The target was an ABM domain-containing protein from bacteria.

Target sequence: MIALVVTINIKPGFKDQFMASMMGDARGSNNDEPGCLRFDVLQDNEDENQIHLYEIYKDDAAVEAHRNAPHYVKWREECKDWFATENVRRLATPVYPPPEKWEKRAPVD

Starting nanobody (VHH), numbered sequentially along the chain: EVQLLESGGGLVQPGGSLRLSCAASGFTFSYYNMYWVRQAPGKGPEWVSTISGFDDITWYADSVKGRFTISRDNSKNTLYLQMNSLRAEDTAVYYCAKALRYIGGKLELYRGQGTLVTVSS

Folding the sequences together gives this model.
Amino acid sequence: MIALVVTINIKPGFKDQFMASMMGDARGSNNDEPGCLRFDVLQDNEDENQIHLYEIYKDDAAVEAHRNAPHYVKWREECKDWFATENVRRLATPVYPPPEKWEKRAPVD
Amino acid sequence: EVQLLESGGGLVQPGGSLRLSCAASGFTFSYYNMYWVRQAPGKGPEWVSTISGFDDITWYADSVKGRFTISRDNSKNTLYLQMNSLRAEDTAVYYCAKALRYIGGKLELYRGQGTLVTVSS
Repeated sequence: MIALVVTINIKPGFKDQFMASMMGDARGSNNDEPGCLRFDVLQDNEDENQIHLYEIYKDDAAVEAHRNAPHYVKWREECKDWFATENVRRLATPVYPPPEKWEKRAPVD
Repeated sequence: EVQLLESGGGLVQPGGSLRLSCAASGFTFSYYNMYWVRQAPGKGPEWVSTISGFDDITWYADSVKGRFTISRDNSKNTLYLQMNSLRAEDTAVYYCAKALRYIGGKLELYRGQGTLVTVSS
């Protein structure tokens, strides 16, 4: 089980377009990827152009499935010019809840 | 153990091209942002380019933008730097690097041994 904690700095002036595209990737990941257990998009409270992602994948195969998913590929192409800086990505191992207590989230509009 | 091994450096004339390679091992390559950093003789390190993990989004220093292209092949655990229209000021040791850790919001890099690029007539 693999956690990704990601901070994204959006290029000023492109927040609305970025967020519209981001919701497509988030919904696709949560709803259409069996191996994506969480895909949470969080707004930073101090920087309007900064968001945080909290992603949980079952295993490495699930991460690879995400990289090849149509909604991910679409998001990457749409957003490629709207990143102000490189993303900060931290790999982590879920400790709590215990791995055996994780269930895939129900689909969300 | 993380290992980064650069190759492809050498002597080239101004206006020429080189492609640098970096063989990576000891970590899940596709998950990590990868970097090229260079150090000219008698100068401090200079960031050249970044390619993100997962997204393959790229960033370049202004001094190399339009001339250099960073890329990666996750199936071969290999990072590349295509360098075109080389100039004397590009002479440096080029290092492949990966994110090591974040301490207080600052990124520390793990870098390889480097490969020397010399641009001279």

All structures and effects described here were computed, and none was confirmed by experiment.

## Mutant 1: I57V

The I57V swap in the nanobody's CDR2 was predicted to diminish binding. Valine kept the branched shape of isoleucine but had one carbon fewer. Neither the starting design nor the mutant could be placed reliably on the target, so no contact explained the difference. The start remained the parent sequence.

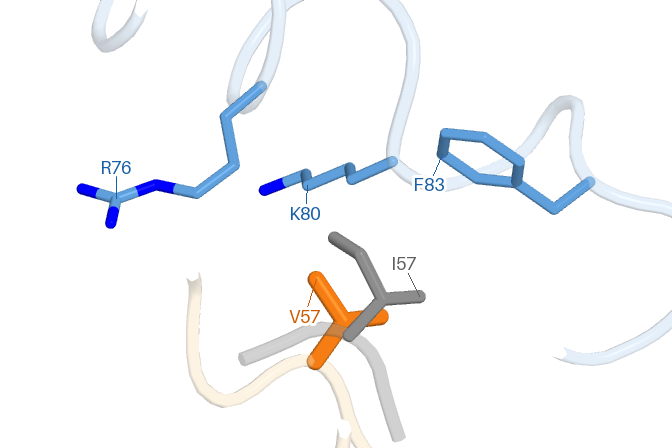
The I57V swap, with the old side chain in gray, the new one in orange and target residues Arg76, Lys80 and Phe83 in blue. Here and below, any dashes link polar atoms that lie close in one sampled model; the text follows the consensus of the predictions, so the two can differ.

## Mutant 2: F54Y

With F54Y, also in CDR2, predicted binding was reduced. The swap added a hydroxyl to the ring, which can be costly to bury without a partner. The position of the binder was again uncertain before and after, leaving the cause open, and Phe54 stayed.

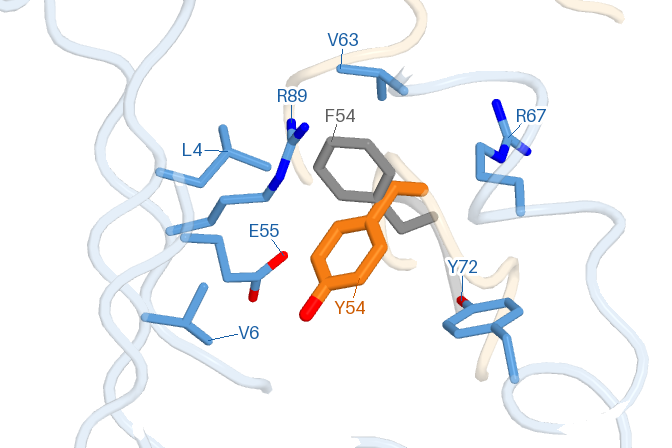
F54Y among target residues including Leu4, Val63, Arg67, Tyr72 and Arg89.

## Mutant 3: L107P

L107P in CDR3 was predicted to improve binding, and the mutant became the parent sequence. The nanobody now had a well-defined placement, although Pro107 itself only grazed the target's Glu86. Because proline restricts the backbone, the benefit may have come from shaping the loop more than from direct contact.

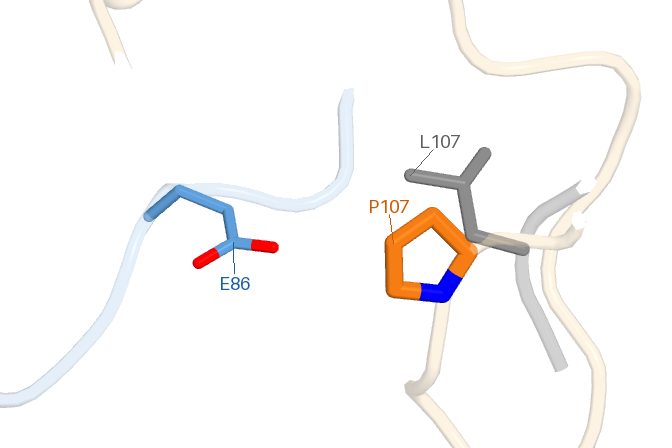
L107P beside Glu86 of the target.

## Mutant 4: Y35F and P107L

Combining Y35F in CDR1 with P107L in CDR3 greatly reduced predicted binding. In the parent sequence, Tyr35 rested against the target's Glu86 and Pro107 brushed it, whereas the mutant had no dependable placement. Returning to leucine undid the previous gain, so any separate cost of removing the tyrosine hydroxyl could not be judged. Neither swap was kept.

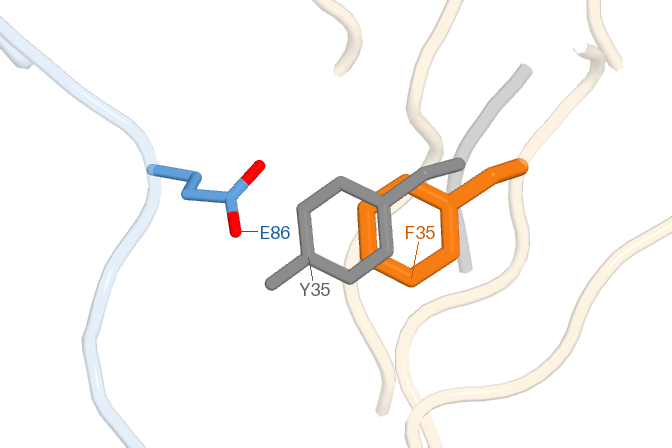
Y35F next to the target's Glu86.

## Mutant 5: G105N

The CDR3 swap G105N was predicted to boost binding and was carried forward. Gly105 had scarcely reached the target's Val88, but asparagine supplied a side chain that lay against it. Elsewhere, binder Asp55 settled against target Trp75, and binder Gly104 gained a backbone hydrogen bond to target Arg90. These additions apparently outweighed the loss of packing between binder Tyr102 and that arginine.

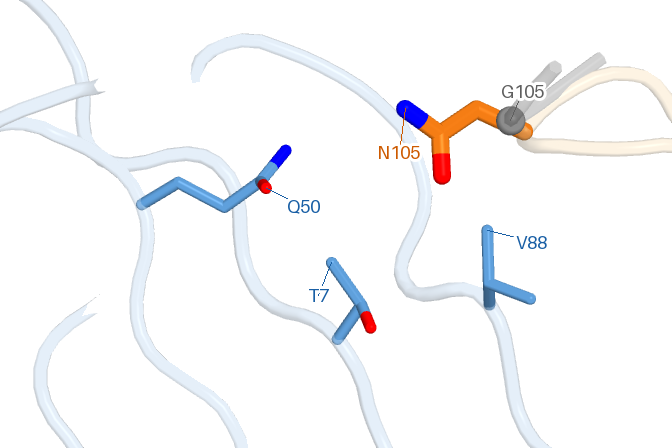
G105N with Thr7, Gln50 and Val88 of the target.

## Mutant 6: G53Y

Predicted binding was essentially unchanged by G53Y in CDR2. Gly53 had made a backbone hydrogen bond to the target's Arg89. Tyrosine instead packed against that arginine, hydrogen-bonded to target Asn87 and made a backbone bond to target Arg67.

The binder's Tyr31 took up a backbone bond to Arg89 and its Tyr102 returned to target Arg90, but its Phe54 lost packing with target Val63 and backbone bonds to Arg67 and Tyr72. Gains and losses seemed to cancel, and glycine was retained.

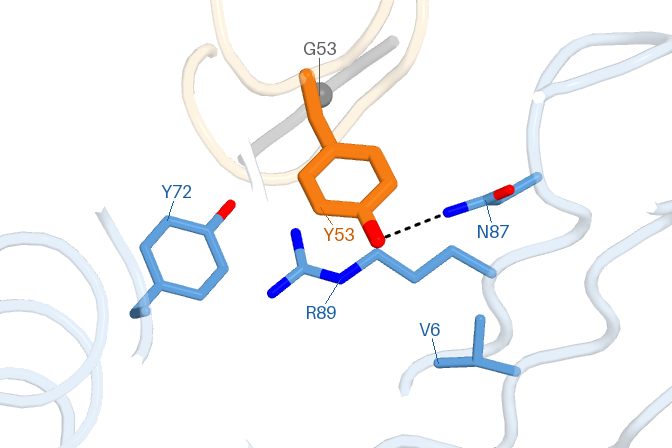
G53Y with target residues Val6, Tyr72, Asn87 and Arg89.

## Mutant 7: D55E

Lengthening an acidic CDR2 side chain through D55E improved predicted binding. Like aspartate, Glu55 formed a salt bridge with the target's Arg89, hydrogen-bonded to its Asn87, lay against its Trp75 and made a backbone bond to its Arg76. The bonds to target Tyr72 disappeared, while binder Asn33 gained packing against target Glu86. The extra methylene may have let the carboxylate reach its partners with a better overall fit. Glu55 entered the parent sequence.

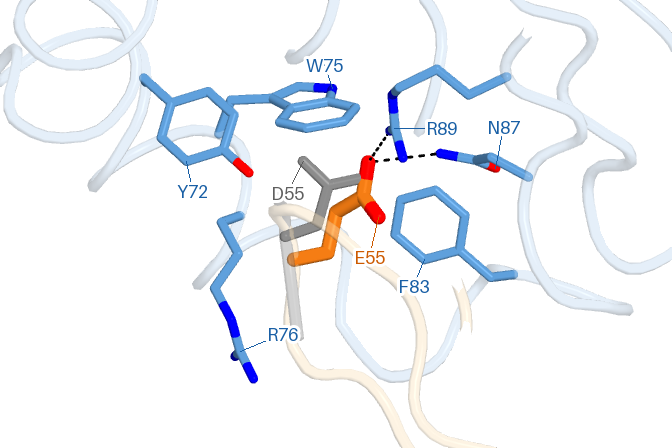
D55E among the target's Tyr72, Trp75, Arg76, Asn87 and Arg89.

## Mutant 8: W59E

W59E in CDR2 was predicted to impair binding severely. Trp59 had covered Phe83, Thr85 and Glu86 in a target loop, and with glutamate the complex was no longer modelled with confidence. The swap removed a broad packing surface and probably brought a negative charge close to that of Glu86. It was discarded.

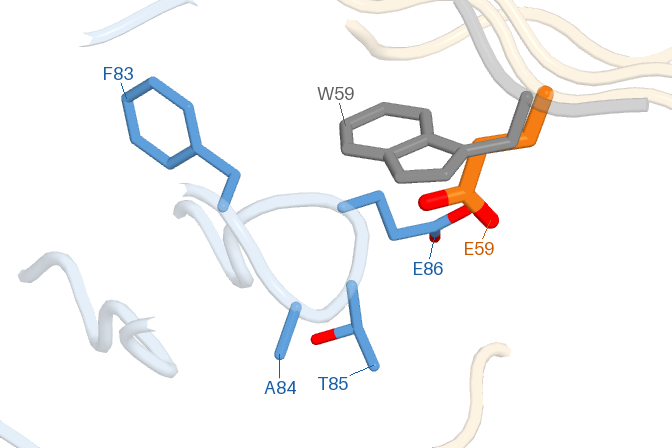
W59E alongside target residues Phe83, Ala84, Thr85 and Glu86.

## Mutant 9: N33Y

After N33Y in CDR1, predicted binding was sharply reduced. Asn33 had sat against the target's Glu86 and hydrogen-bonded to the backbone of its Asn87. The mutant found no reliable placement, which suggested that a large, rigid ring could not stand in for a small amide so close to the target's main chain. Asn33 was kept.

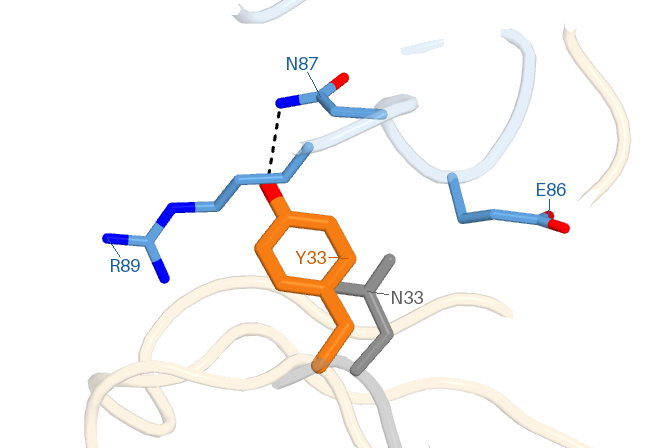
N33Y with the target's Glu86, Asn87 and Arg89.

## Mutant 10: G104V

G104V in CDR3 was predicted to diminish binding greatly. The glycine's backbone hydrogen bond to target Arg90 was lost, valine made no lasting contact in return, and binder Asn33 no longer packed against target Glu86. Glycine allows backbone angles that a beta-branched residue disfavors, so valine may have distorted the loop. The parent sequence stood.

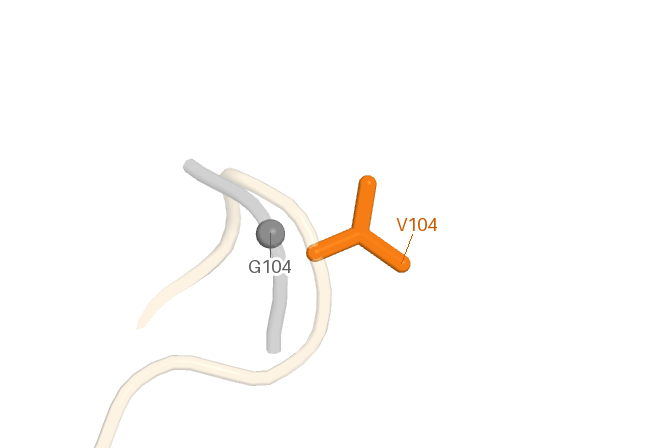
G104V, with no target residue near enough to be drawn.

## Mutant 11: W59Y

The CDR2 swap W59Y left predicted binding about the same. Tyrosine gave up the contact with target Phe83, but still lay against Thr85 and Glu86 and added a hydrogen bond to the Thr85 backbone. Set beside W59E, this implied that the site suited an aromatic face and that either ring could supply it. Trp59 remained in the parent sequence.

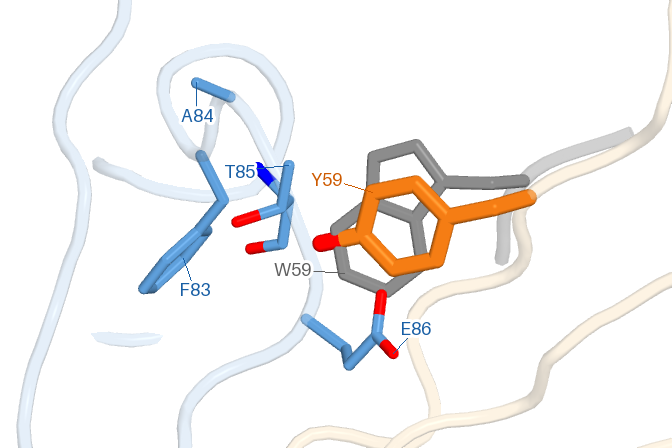
W59Y beside the target segment from Phe83 to Glu86.

## Mutant 12: N33Q

Extending the CDR1 amide with N33Q was predicted to impair binding. Gln33 preserved the hydrogen bond to the backbone of target Asn87, but its packing moved from Glu86 to Asn87 and Arg89.

New contacts joined binder Tyr31, Thr50 and Glu55 to target Ile2, Glu86 and Tyr72, respectively. Meanwhile, binder Gly53 and Glu55 lost their respective hydrogen bonds to target Arg89 and Asn87, and binder Ile57 left target Lys80. The longer side chain seemed to disturb the seating of CDR2, and it was not adopted.

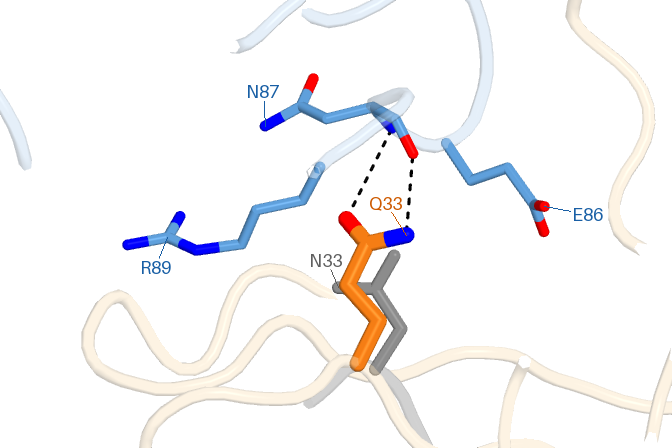
N33Q near Glu86, Asn87 and Arg89 of the target.

## Mutant 13: F54L and I57L

Together, the CDR2 swaps F54L and I57L were predicted to boost binding, and both joined the parent sequence. Leu54 lost the phenylalanine's contact with target Leu4, while keeping the packing against Val63, Arg67 and Arg89 and the backbone bond to Arg67. Leu57 touched target Lys80 and Phe83, as isoleucine had.

Between the two leucines, binder Asp56 gained a salt bridge with target Arg67. Reshaping its hydrophobic neighbors may have allowed this charge pair to form, but neither swap could be credited alone.

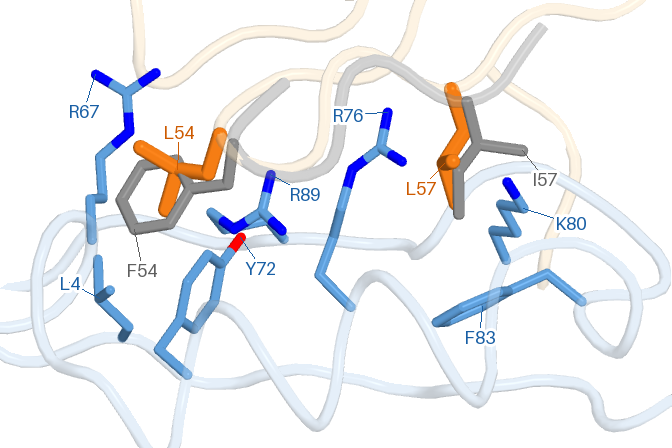
F54L and I57L with target residues including Leu4, Arg67, Lys80, Phe83 and Arg89.

## Mutant 14: Y102K

With Y102K in CDR3, predicted binding was greatly reduced. Tyr102 had lain across Val88 and Arg90 on a target strand, whereas lysine held no persistent contact. Binder Asn33 also lost its packing against target Glu86. An aromatic ring can pack well with both valine and arginine, while a flexible, positive side chain was probably repelled by the latter. Tyrosine stayed.

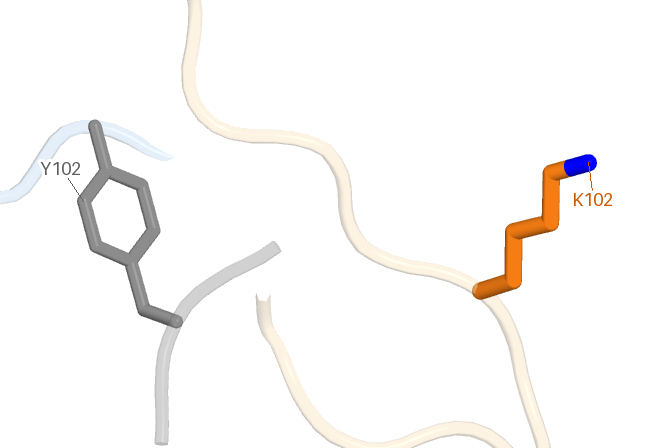
Y102K, with the old binder laid onto the new pose and no target residue close enough to be drawn.

## Mutant 15: N105Y

The N105Y swap in CDR3 was predicted to diminish binding strongly and was dropped. In the parent sequence, Asn105 by now hydrogen-bonded to the target's Asn9 as well as touching its Val88. With tyrosine, the binder's placement became uncertain. A compact amide plausibly matched this partly polar site better than a long aromatic side chain did.

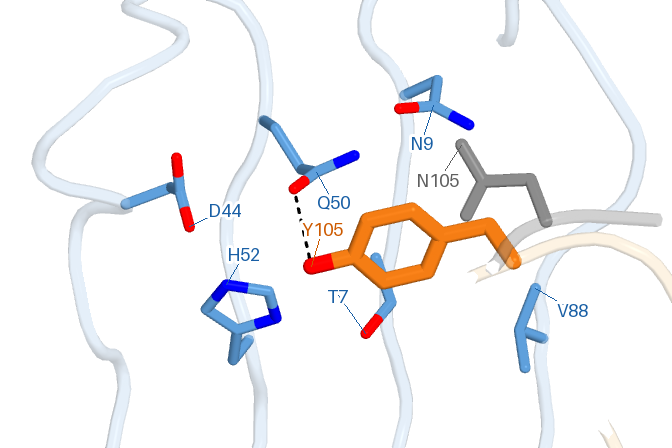
N105Y among target residues including Thr7, Asn9, Gln50 and Val88.

## Mutant 16: E55A and G104D

Pairing E55A in CDR2 with G104D in CDR3 sharply reduced predicted binding. Alanine forfeited the glutamate's salt bridge to target Arg89 and its contacts with Trp75, Arg76 and Asn87. Asp104 found no stable partner where glycine had skimmed target Val88 and Arg90.

Binder Ser30 gained hydrogen bonds to target Arg67 and binder Leu54 met target Tyr72, but the binder's Gly53 and Leu54 lost their backbone bonds and its Asn33 came off target Glu86. Both the missing salt bridge and the replaced glycine could have contributed, in unknown shares. Neither swap was retained.

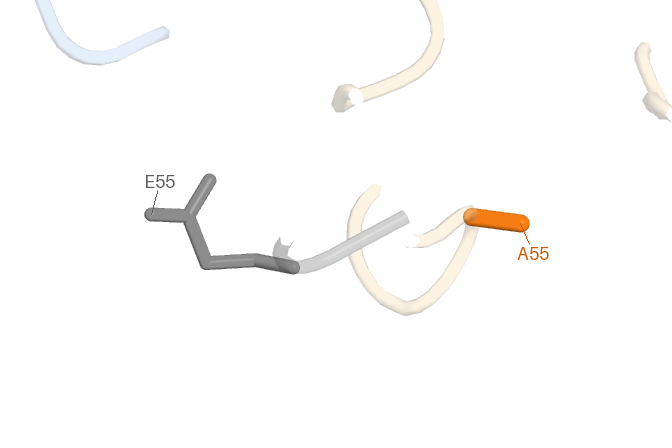
E55A, with the old binder superimposed on the new pose and no target residue within drawing range.

## Mutant 17: Y35R

Y35R in CDR1 was predicted to impair binding greatly. Tyr35 had both packed against and hydrogen-bonded to target Glu86, and arginine replaced these contacts with a salt bridge. Binder Thr50 gained a hydrogen bond to the same glutamate and binder Trp59 reached target Phe83, while binder Asn33 lost its packing there against Glu86. The new charge pair perhaps failed to repay the lost packing and the cost of stripping water from two charged groups. Tyr35 was kept.

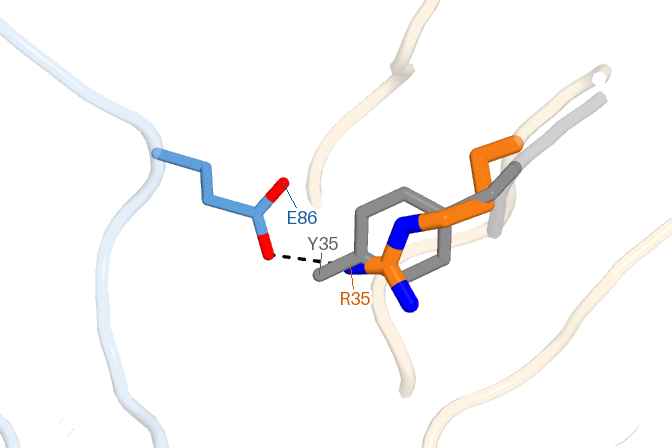
Y35R with Glu86 of the target.

## Mutant 18: G104V and N105Y

When G104V and N105Y were combined in CDR3, predicted binding was strongly reduced. Val104 lacked even the glycine's light touch on target Val88 and Arg90. Tyr105 did find room this time, lying against target Thr7, Gln50 and Val88 and hydrogen-bonding to Gln50, but the asparagine's bond to Asn9 was gone. Each swap had been very unfavorable alone, and the new contacts did not rescue the pair, which was set aside.

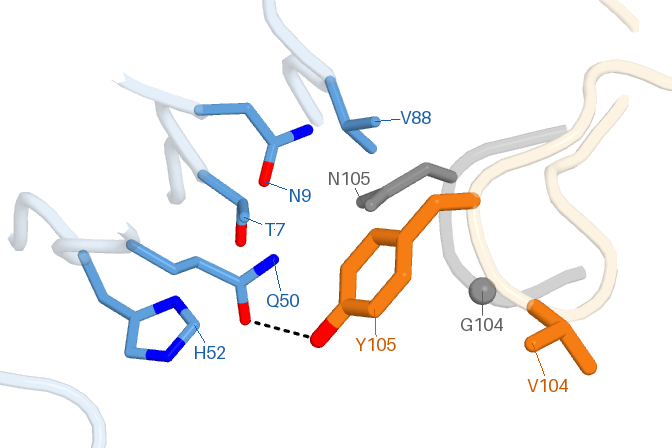
G104V and N105Y with the target's Thr7, Asn9, Gln50, His52 and Val88.

## The resulting design

The best design of the series was mutant 13, which carried F54L, D55E, I57L, G105N and L107P. Its predicted binding was greatly improved over the start, and its interface was modelled with confidence.

Final sequence: EVQLLESGGGLVQPGGSLRLSCAASGFTFSYYNMYWVRQAPGKGPEWVSTISGLEDLTWYADSVKGRFTISRDNSKNTLYLQMNSLRAEDTAVYYCAKALRYIGNKPELYRGQGTLVTVSS

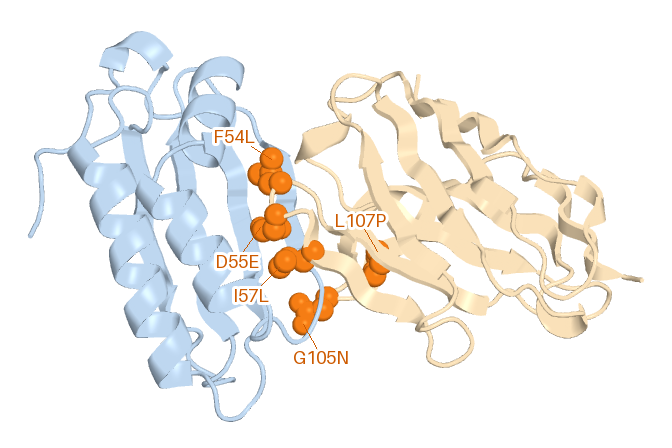
The whole final complex, with the target in pale blue, the binder in pale orange and the side chains that differ from the start as orange spheres.

## What the predictions favored

The predictions favored a binder that followed the target's loop and strand from Phe83 to Leu91 while pressing CDR2 against the adjacent helices. In CDR2, this meant acidic residues flanked by hydrophobic ones. Glu55 paired with target Arg89 and Asp56 with target Arg67, while leucines at 54 and 57 supplied packing. Position 59 called for an aromatic ring, either tryptophan or tyrosine, and position 53 accepted glycine or tyrosine.

In CDR1, a short amide at 33 and tyrosine at 35 best suited the target's Glu86 and Asn87, and binder Tyr31, never varied, lay against target Asp60, Val63 and Leu91. In CDR3, the preferred set was tyrosine at 102 over target Val88 and Arg90, asparagine at 105 beside target Asn9, and glycine at 104 and proline at 107, both probably for loop shape.

The swaps to avoid were larger side chains at binder positions 33 and 104, tyrosine at 105, and the charged replacements tried for the rings at 35, 59 and 102. A new salt bridge or hydrogen bond did not assure better predicted binding when it displaced contacts that already fitted.